Substitutions in a minibinder against a PPOX class F420-dependent oxidoreductase

A loop tyrosine, surrounded by hydrophobic binder side chains, marks the binding site on the PPOX class F420-dependent oxidoreductase of a Deltaproteobacteria bacterium. All structures and binding effects here are computed, not measured.

Target sequence: MALQHPNMTGAHRQLTVKERQMLEKPVLVHVGIVLPDGTPHVSAMWVDLDGEDIILNTAEGRTKANVLRLGSPVALSVLDPENPYRNLGLRGRVVQVISEEQGAAAGINRLAKKYLGVEEYPYRAPGERRVQFRVRPEVVSGWGKD

Starting binder, 90 residues in four helices: DDDDDDDSKKSSKKQQEVFKRMMKAIKKEKPNDPKTAEKLFEKFLASAVKEGLIDPEYSKKLLKAFKQMVKNHNGNLDQLLATMAAEFNA

The two are predicted to dock like this:
């Protein structure tokens, strides 16, 4: 009873100010997903925040776009390049899938501003469609300087 | 429609190949300054156009965007290229 992990129920976990500040920087995050055969897939991504949620953006046809759906589990890991003892681990779920027209096109432009300093992502292929995932945090771990 | 999507995927693969070649060339040459990096990228784009991998108009857009991003990163090419590479593999 008293020994249950509080986040095993999938309850929303709010990010602290320090955790948010870390993710608001143009850090590269390592994002893990579960493939259809049950094995993990991990790669680095850009990340945005919207309220209490993590925003991920990719292109249709890529692995994460082919796999992630509403309810999909997602893991993230970030290490502070200036302080190796400061890190953030997160598990959450996709709570929204956002199409090109519904906001994913605007989303990759917001990310391009954050990471590249330009108003519009300049390297979209002709006809490329973006897809965006809103990930609700459930479990957060890590070591910081708070 | 599906036909447009199929053409987009083929064009996207060609453009990803161009970026992979660009990244490899820049890593090999290790340019130390923005002007050298921009000239290298311009030469690479010209070669890609000759090979039919990208069209000339798109090549101009890519070069213009690259120059802007180099300015926005104060010439920190390693940081810029690592950041771009992450998106290409996202």
């Amino acid at each position: 009873m008293a020994l249950q992990h509080p986040n095993m129920t999938g309850a929303h976990r709010q990010l602290t100010v320090k955790e948010r500040q870390m993710l608001e920087k143009p850090v590269l995050v390592h994002v893990g997903i579960v493939l259809p055969d049950g094995t993990p897939h991990v790669s680095a991504m850009w990340v945005d925040l919207d309220g209490e949620d993590i925003i991920l953006n990719t292109a249709e046809g890529r692995t994460k776009a082919n796999v992630l759906r509403l309810g999909s589990p997602v893991a993230l890991s970030v290490l502070d390049p200036e302080n190796p003892y400061r890190n953030l681990g997160l598990r959450g779920r996709v709570v929204q899938v956002i199409s090109e027209e519904q906001g994913a096109a605007a989303g990759i432009n917001r990310l391009a501003k954050k990471y590249l300093g330009v108003e519009e992502y300049p390297y979209r292929a002709p006809g490329e469609r973006r897809v965006q995932f809103r990930v609700r945090p459930e479990v957060v771990s890590g070591w910081g300087k708070d | 429609d599906d036909d447009d999507d199929d053409d987009s995927k083929k064009s996207s693969k060609k453009q990803q190949e161009v970026f992979k070649r660009m990244m490899k060339a820049i890593k090999k040459e290790k340019p130390n300054d923005p002007k050298t990096a921009e000239k290298l990228f311009e030469k690479f784009l010209a070669s890609a156009v000759k090979e039919g991998l990208i069209d000339p108009e798109y090549s101009k857009k890519l070069l213009k965007a690259f120059k802007q991003m180099v300015k926005n990163h104060n010439g920190n090419l390693d940081q810029l290229l690592a950041t771009m590479a992450a998106e290409f593999n996202a």

The tyrosine, target Tyr123, meets binder Phe19, Leu62, Met69, Met84 and Phe88. Binder helix 4 also runs past target Trp46 and two arginines, Arg62 and Arg130. All substitutions are in the binder. Each round is compared with the template, the best design so far, and its substitutions carry forward only where stated.

Round 1. In silico, the affinity of the Phe19Leu + Leu62Asn + Ala86Glu variant declines sharply relative to the template. Phe19 and Leu62 originally rest against target Tyr123, and Ala86 against target Leu28 and Ala44. The variant has no reliable pose. Thinner packing around the tyrosine and a charge on a nonpolar patch are both plausible causes.

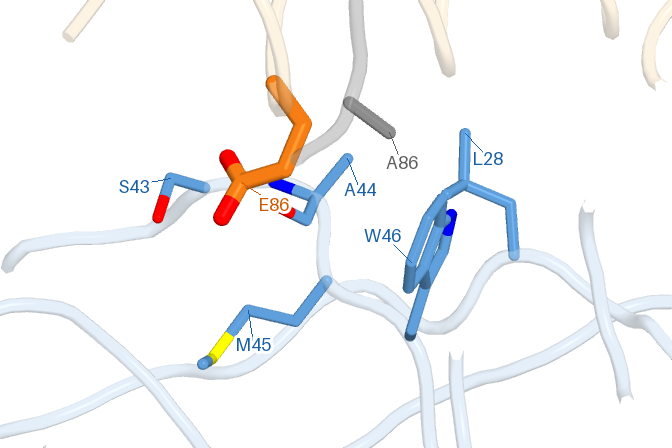
Ala86Glu, with the old side chain in gray, the new one in orange, and target residues including Leu28, Ala44 and Trp46 in blue. Each close-up shows one of several predicted models, with close polar atoms joined by dashes; the text goes by what most predictions agree on, which may be fewer bonds.

Round 2. By the model's reckoning, the Ala86Val + Phe88Thr variant is about as good a binder as the template. In helix 4, Val86 keeps the alanine's contacts and adds target Met45, while Thr88 gives up target Tyr123 and only grazes Arg62 and Tyr121. A gain may offset a loss, or neither may matter much.

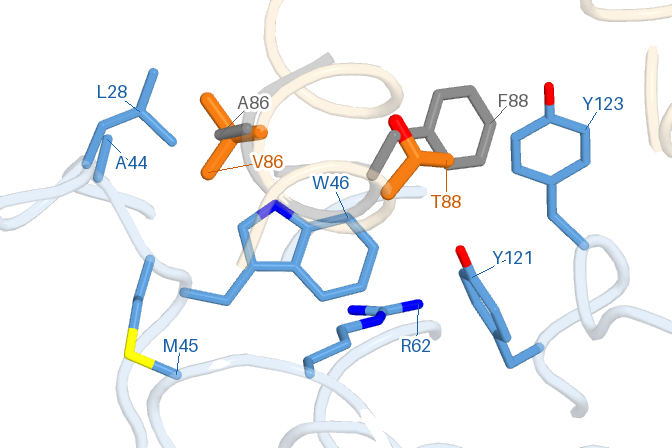
Ala86Val + Phe88Thr with target Leu28, Ala44, Met45 and Tyr123.

Round 3. With Leu80His + Glu87Asp, predicted binding weakens. In the template, Glu87 of helix 4 forms salt bridges with target Arg62 and Arg130, and Leu80 brushes target Leu116. Aspartate keeps the charge but may be too short to serve both arginines. The variant cannot be placed with confidence, however, and His80 could also be responsible.

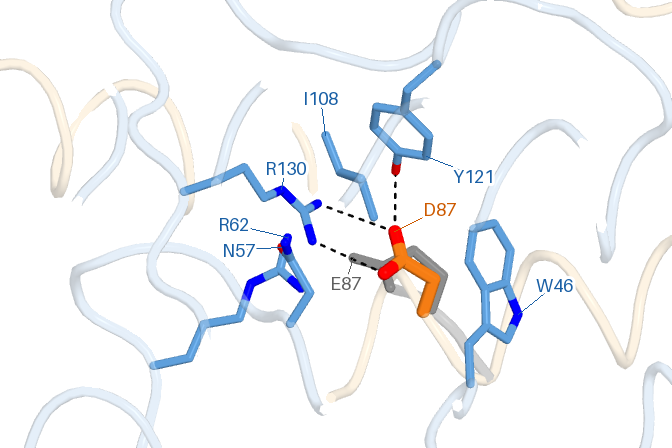
Glu87Asp with target Trp46, Arg62, Tyr121 and Arg130.

Round 4. With Glu87Asn + Phe88Gln in place, the binder is predicted to underperform the template by a wide margin. The pair removes the charge facing the target arginines and a ring lying against target Tyr123, and no dependable pose emerges. Since round 2 tolerates the loss of Phe88, position 87 is the likelier cause.

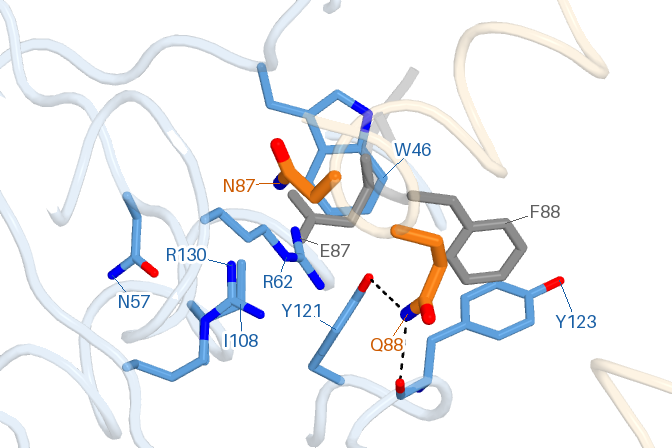
Glu87Asn + Phe88Gln with target Arg62, Tyr123 and Arg130.

Round 5. One would expect the Tyr58Ile + Phe66Tyr variant to bind the target about as tightly as the template does. Helix 3 loses a hydrogen bond from Tyr58 to the backbone of target Arg124, along with the faint contact of Phe66 with target Tyr123. Neither new residue engages the target steadily, which suggests that both contacts are dispensable.

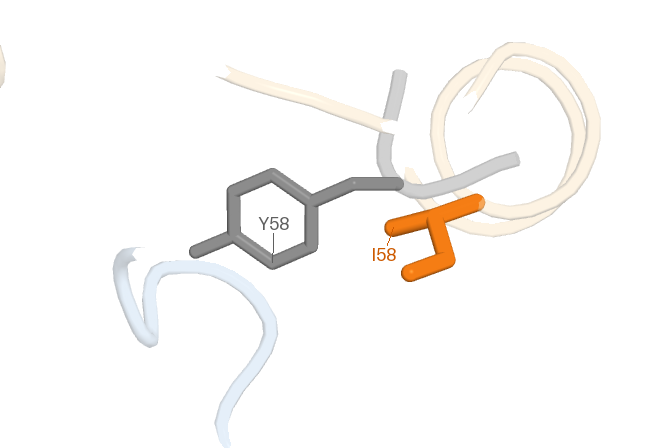
Tyr58Ile, with the old binder laid onto the new pose and no target residue near enough to draw.

Round 6. In silico, the affinity of the Phe41Met + Val49Ala variant is on par with the template. Both positions lie in helix 2. Phe41 only skims target Tyr123 and methionine makes no lasting contact, while position 49 has none before or after. There appears to be little to lose.

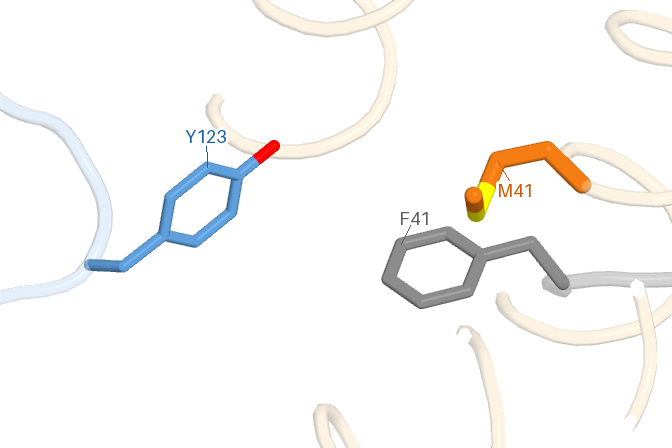
Phe41Met with target Tyr123.

Round 7. With Leu80Gln + Phe88Tyr, computed binding weakens. Leu80 originally lies at the edge of target Leu116, and Phe88 against target Tyr123. Both replacements add polarity, which may suit these surroundings poorly, but the variant's pose is too uncertain to show a cause.

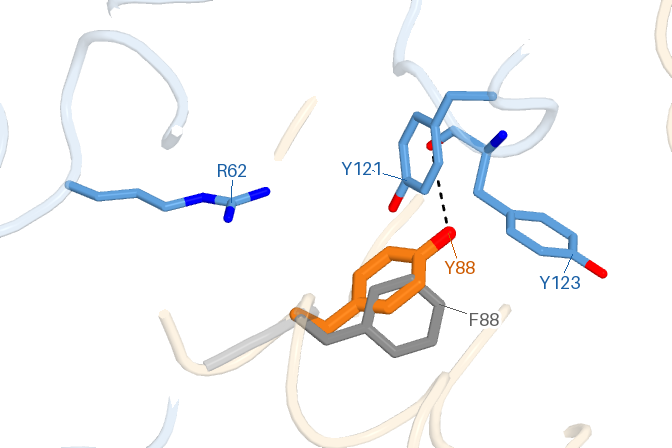
Phe88Tyr with target Arg62, Tyr121 and Tyr123.

Round 8. With Ser8Met + Gln15Asp + Ala86Gly in place, the modelled binder underperforms the template. In helix 1, Ser8 originally brushes target Pro126 and Gly127, and Gln15 lies against target Ala125 and Pro126. Aspartate has less reach toward that loop, while Gly86 removes the methyl facing target Leu28 and Ala44 and may loosen helix 4. Without a trustworthy pose, these remain inferences.

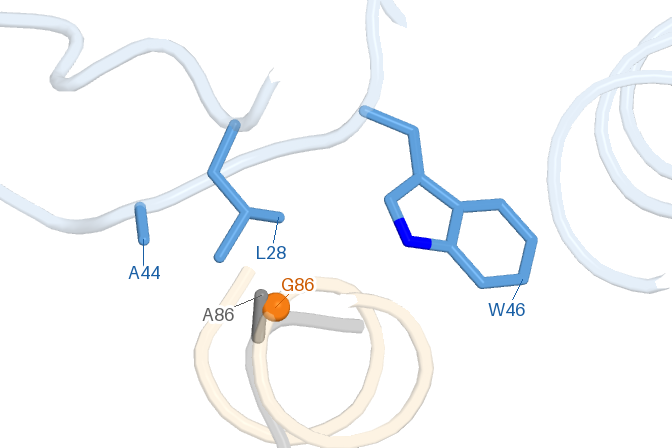
Ala86Gly with target Leu28, Ala44 and Trp46.

Round 9. One would expect the Phe41Tyr + Thr83Lys variant to bind more tightly than the template. Lys83 keeps the hydrogen bond from its backbone to target Trp46, though it no longer packs there. It still lies against target Tyr115 and now also bonds to that residue's backbone, as a long side chain ending in an amine can. Tyr41 only skims target Tyr123, so the lysine is the likelier contributor, although neither is tested alone. This variant becomes the template.

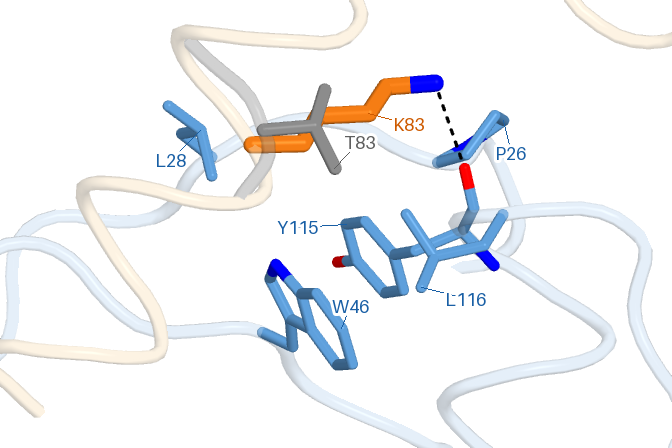
Thr83Lys with target Trp46, Tyr115 and Leu116.

Round 10. In silico, the affinity of the Lys83Met + Ala86Gly + Phe88Leu variant declines relative to the template. Met83 lies against target Leu28 and Tyr115 but cannot donate the lysine's side-chain hydrogen bond. Gly86 scarcely reaches target Leu28 and Ala44, and Leu88 retains only a light touch on target Tyr123. Any of these losses could contribute.

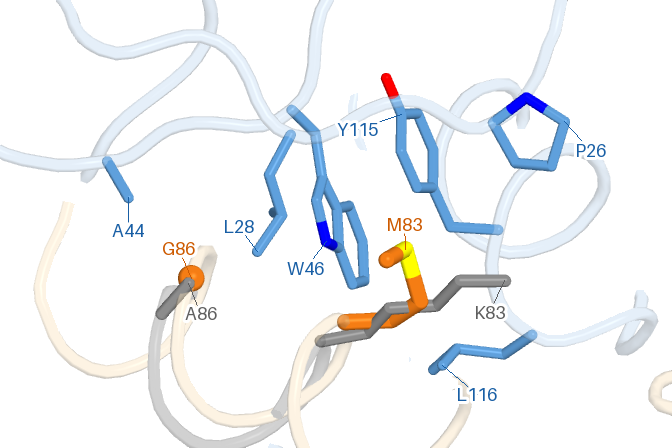
Lys83Met + Ala86Gly with target Leu28, Ala44, Trp46 and Tyr115.

Round 11. By the model's reckoning, the Ser8Asp + Phe19Leu + Glu87Gly variant is a weaker binder than the template. Asp8 stays peripheral, and Leu19 still meets target Tyr123. Gly87 loses both salt bridges and the packing against target Trp46 and Tyr121, probably the main cost. The bond from Lys83 to target Tyr115 also disappears.

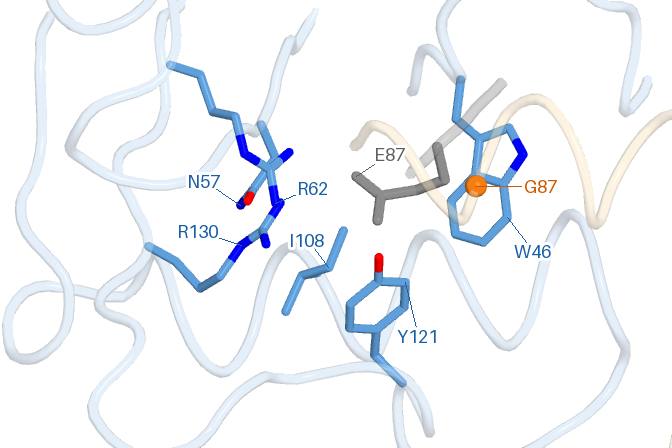
Glu87Gly with target Trp46, Arg62, Tyr121 and Arg130.

Round 12. With Asp4Val + Leu62Phe + Ala82Asn, predicted binding improves. In the current template, Leu62 only grazes target Pro122 and Tyr123, whereas the larger Phe62 sits against the tyrosine, plausibly filling a gap. Helix 1 also gains hydrogen bonds, from Ser12 to target Glu128 and from Gln15 to the backbone of target Tyr123. Position 4 stays off the interface and position 82 stays marginal to target Leu28, but indirect effects cannot be excluded. All three substitutions enter the template.

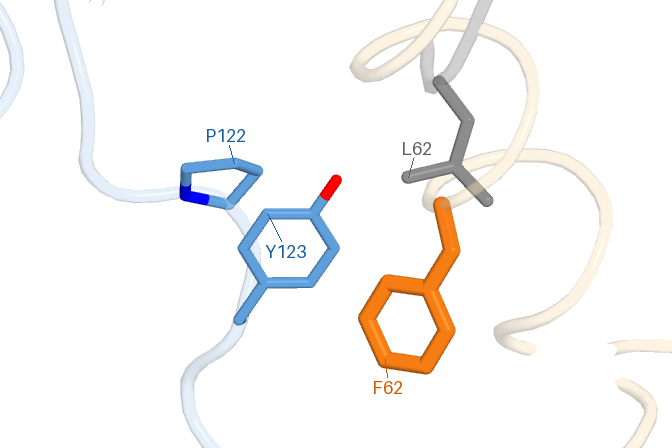
Leu62Phe with target Pro122 and Tyr123.

Round 13. With Ala86Val + Ala90Gln in place, the binder is predicted to fall far short of the template. The terminal Ala90 originally rests on target Met45 and bonds through its backbone to target Thr58. Gln90 trades that bond for others to target Trp46, Arg62, Tyr121 and Arg130. Val86 loses target Ala44, and Glu87 its backbone bond to target Arg62. The chain end may be displaced, but the contacts do not readily explain so large a drop.

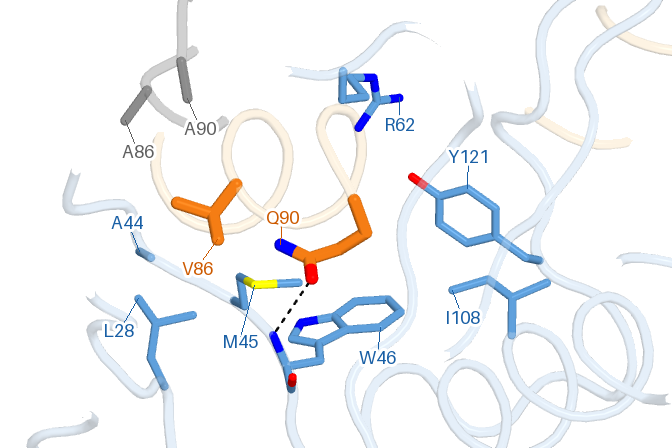
Ala86Val + Ala90Gln with target Leu28, Met45, Trp46 and Arg62, the old binder laid onto the new pose.

Round 14. One would expect the Ser8Leu + Leu80Ala + Ala90Tyr variant to bind far more weakly than the template. Beforehand, Ser8 meets target Gly127, Leu80 brushes target Leu116, and Ala90 sits by target Met45. No convincing pose results. Tyrosine may be too bulky for the terminal site, and trimming Leu80 may remove support for helix 4.

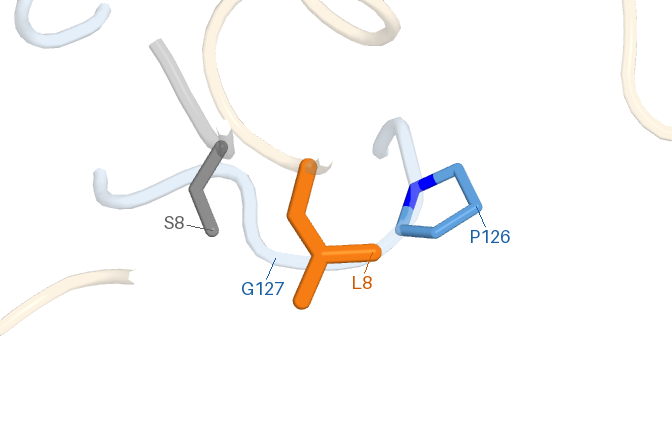
Ser8Leu with target Pro126 and Gly127, the variant laid onto the earlier design's pose.

Round 15. In silico, the affinity of the Asn72Lys + His73Tyr + Ala90Gln variant declines relative to the template. In helix 3, Lys72 loses the asparagine's hydrogen bonds to the backbone of target Leu116 and Gly117. Tyr73 keeps the bond to target Tyr115 but not the packing against Leu116. Gln90 again lacks the bond to target Thr58. The template's bonds from Tyr41 to target Tyr123 and from Lys83 to target Tyr115 also vanish, so the cost may be widely shared.

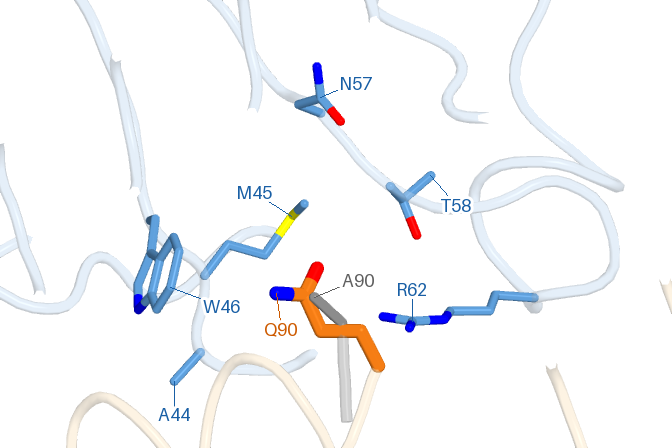
Ala90Gln with target Met45, Thr58 and Arg62.

Round 16. By the model's reckoning, the Tyr41Leu + Met69Trp + Glu87Ile variant is a much weaker binder than the template. Leu41 lacks the hydroxyl for bonding to target Tyr123, and Ile87 cannot pair with the target arginines. Tryptophan may also crowd the space that Met69 occupies against target Leu116 and Tyr123. The pose is unresolved, and the effects cannot be separated.

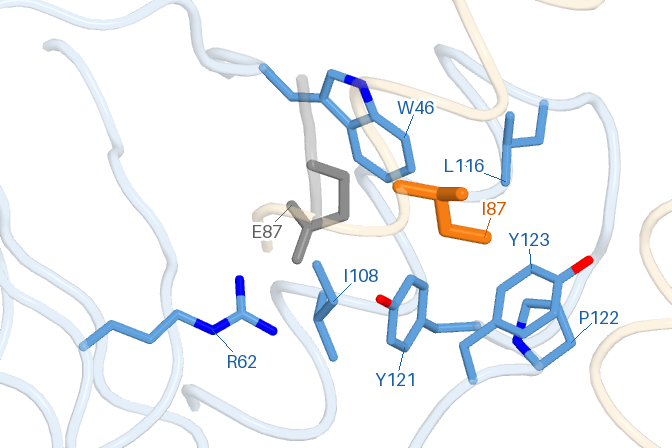
Glu87Ile with target Trp46, Arg62 and Tyr121, the variant laid onto the earlier design's pose.

Round 17. With Phe62Leu + Phe66Leu + Ala90His, predicted binding weakens greatly. Helix 3 gives up two rings, one set against target Tyr123 and one just reaching it, while histidine adds bulk near target Met45 and Thr58. Looser packing and terminal crowding are both possible, but no reliable pose is available to tell them apart.

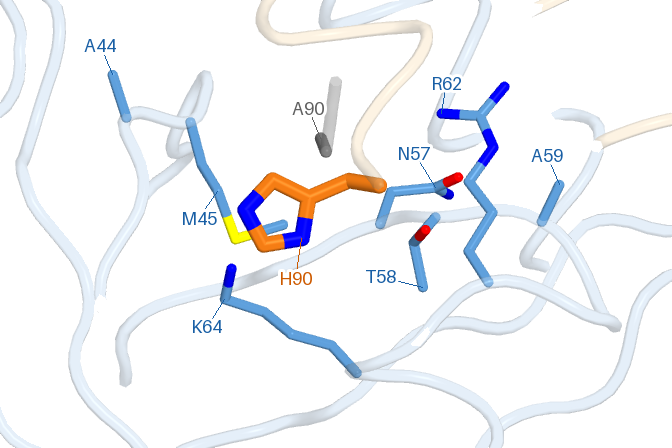
Ala90His with target Met45, Thr58 and Arg62, the variant laid onto the earlier design's pose.

The best design is that of round 12, carrying Asp4Val + Phe41Tyr + Leu62Phe + Ala82Asn + Thr83Lys. It is predicted to bind far better than the starting binder, and its interface is modelled with confidence.

Final sequence: DDDVDDDSKKSSKKQQEVFKRMMKAIKKEKPNDPKTAEKLYEKFLASAVKEGLIDPEYSKKFLKAFKQMVKNHNGNLDQLLNKMAAEFNA

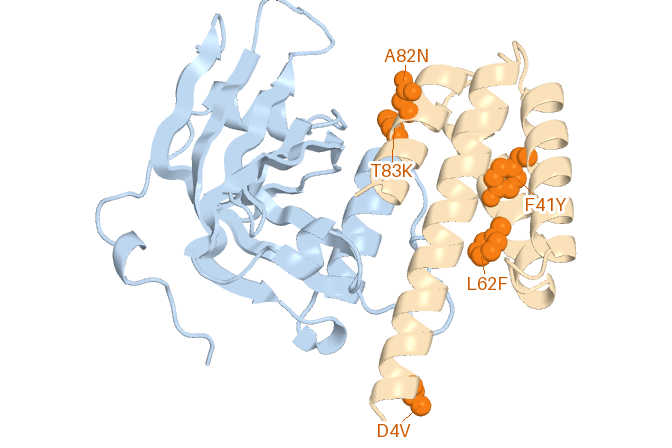
The whole final complex, with the target in pale blue, the binder in pale orange, and side chains that differ from the start as orange spheres.

The predictions favor a binder that encloses target Tyr123 with hydrophobic side chains, here Phe19, Phe62, Met69, Met84 and the apparently more replaceable Phe88, and offers it hydrogen bonds from Gln15 and Tyr41. They favor glutamate at binder position 87, with the length and charge to join target Arg62 and Arg130. Along the target backbone from Tyr115 to Gly117, they favor hydrogen-bonding side chains such as Asn72, His73 and Lys83. Alanine suits position 86, against target Leu28 and Ala44, and position 90, beside target Met45 and Thr58.

The changes to avoid are replacing Glu87, enlarging Ala90, making Leu80 small or polar, and placing glycine or glutamate at position 86. Every variant with one of these is predicted to bind more weakly, although each also carries other substitutions that may share the cost.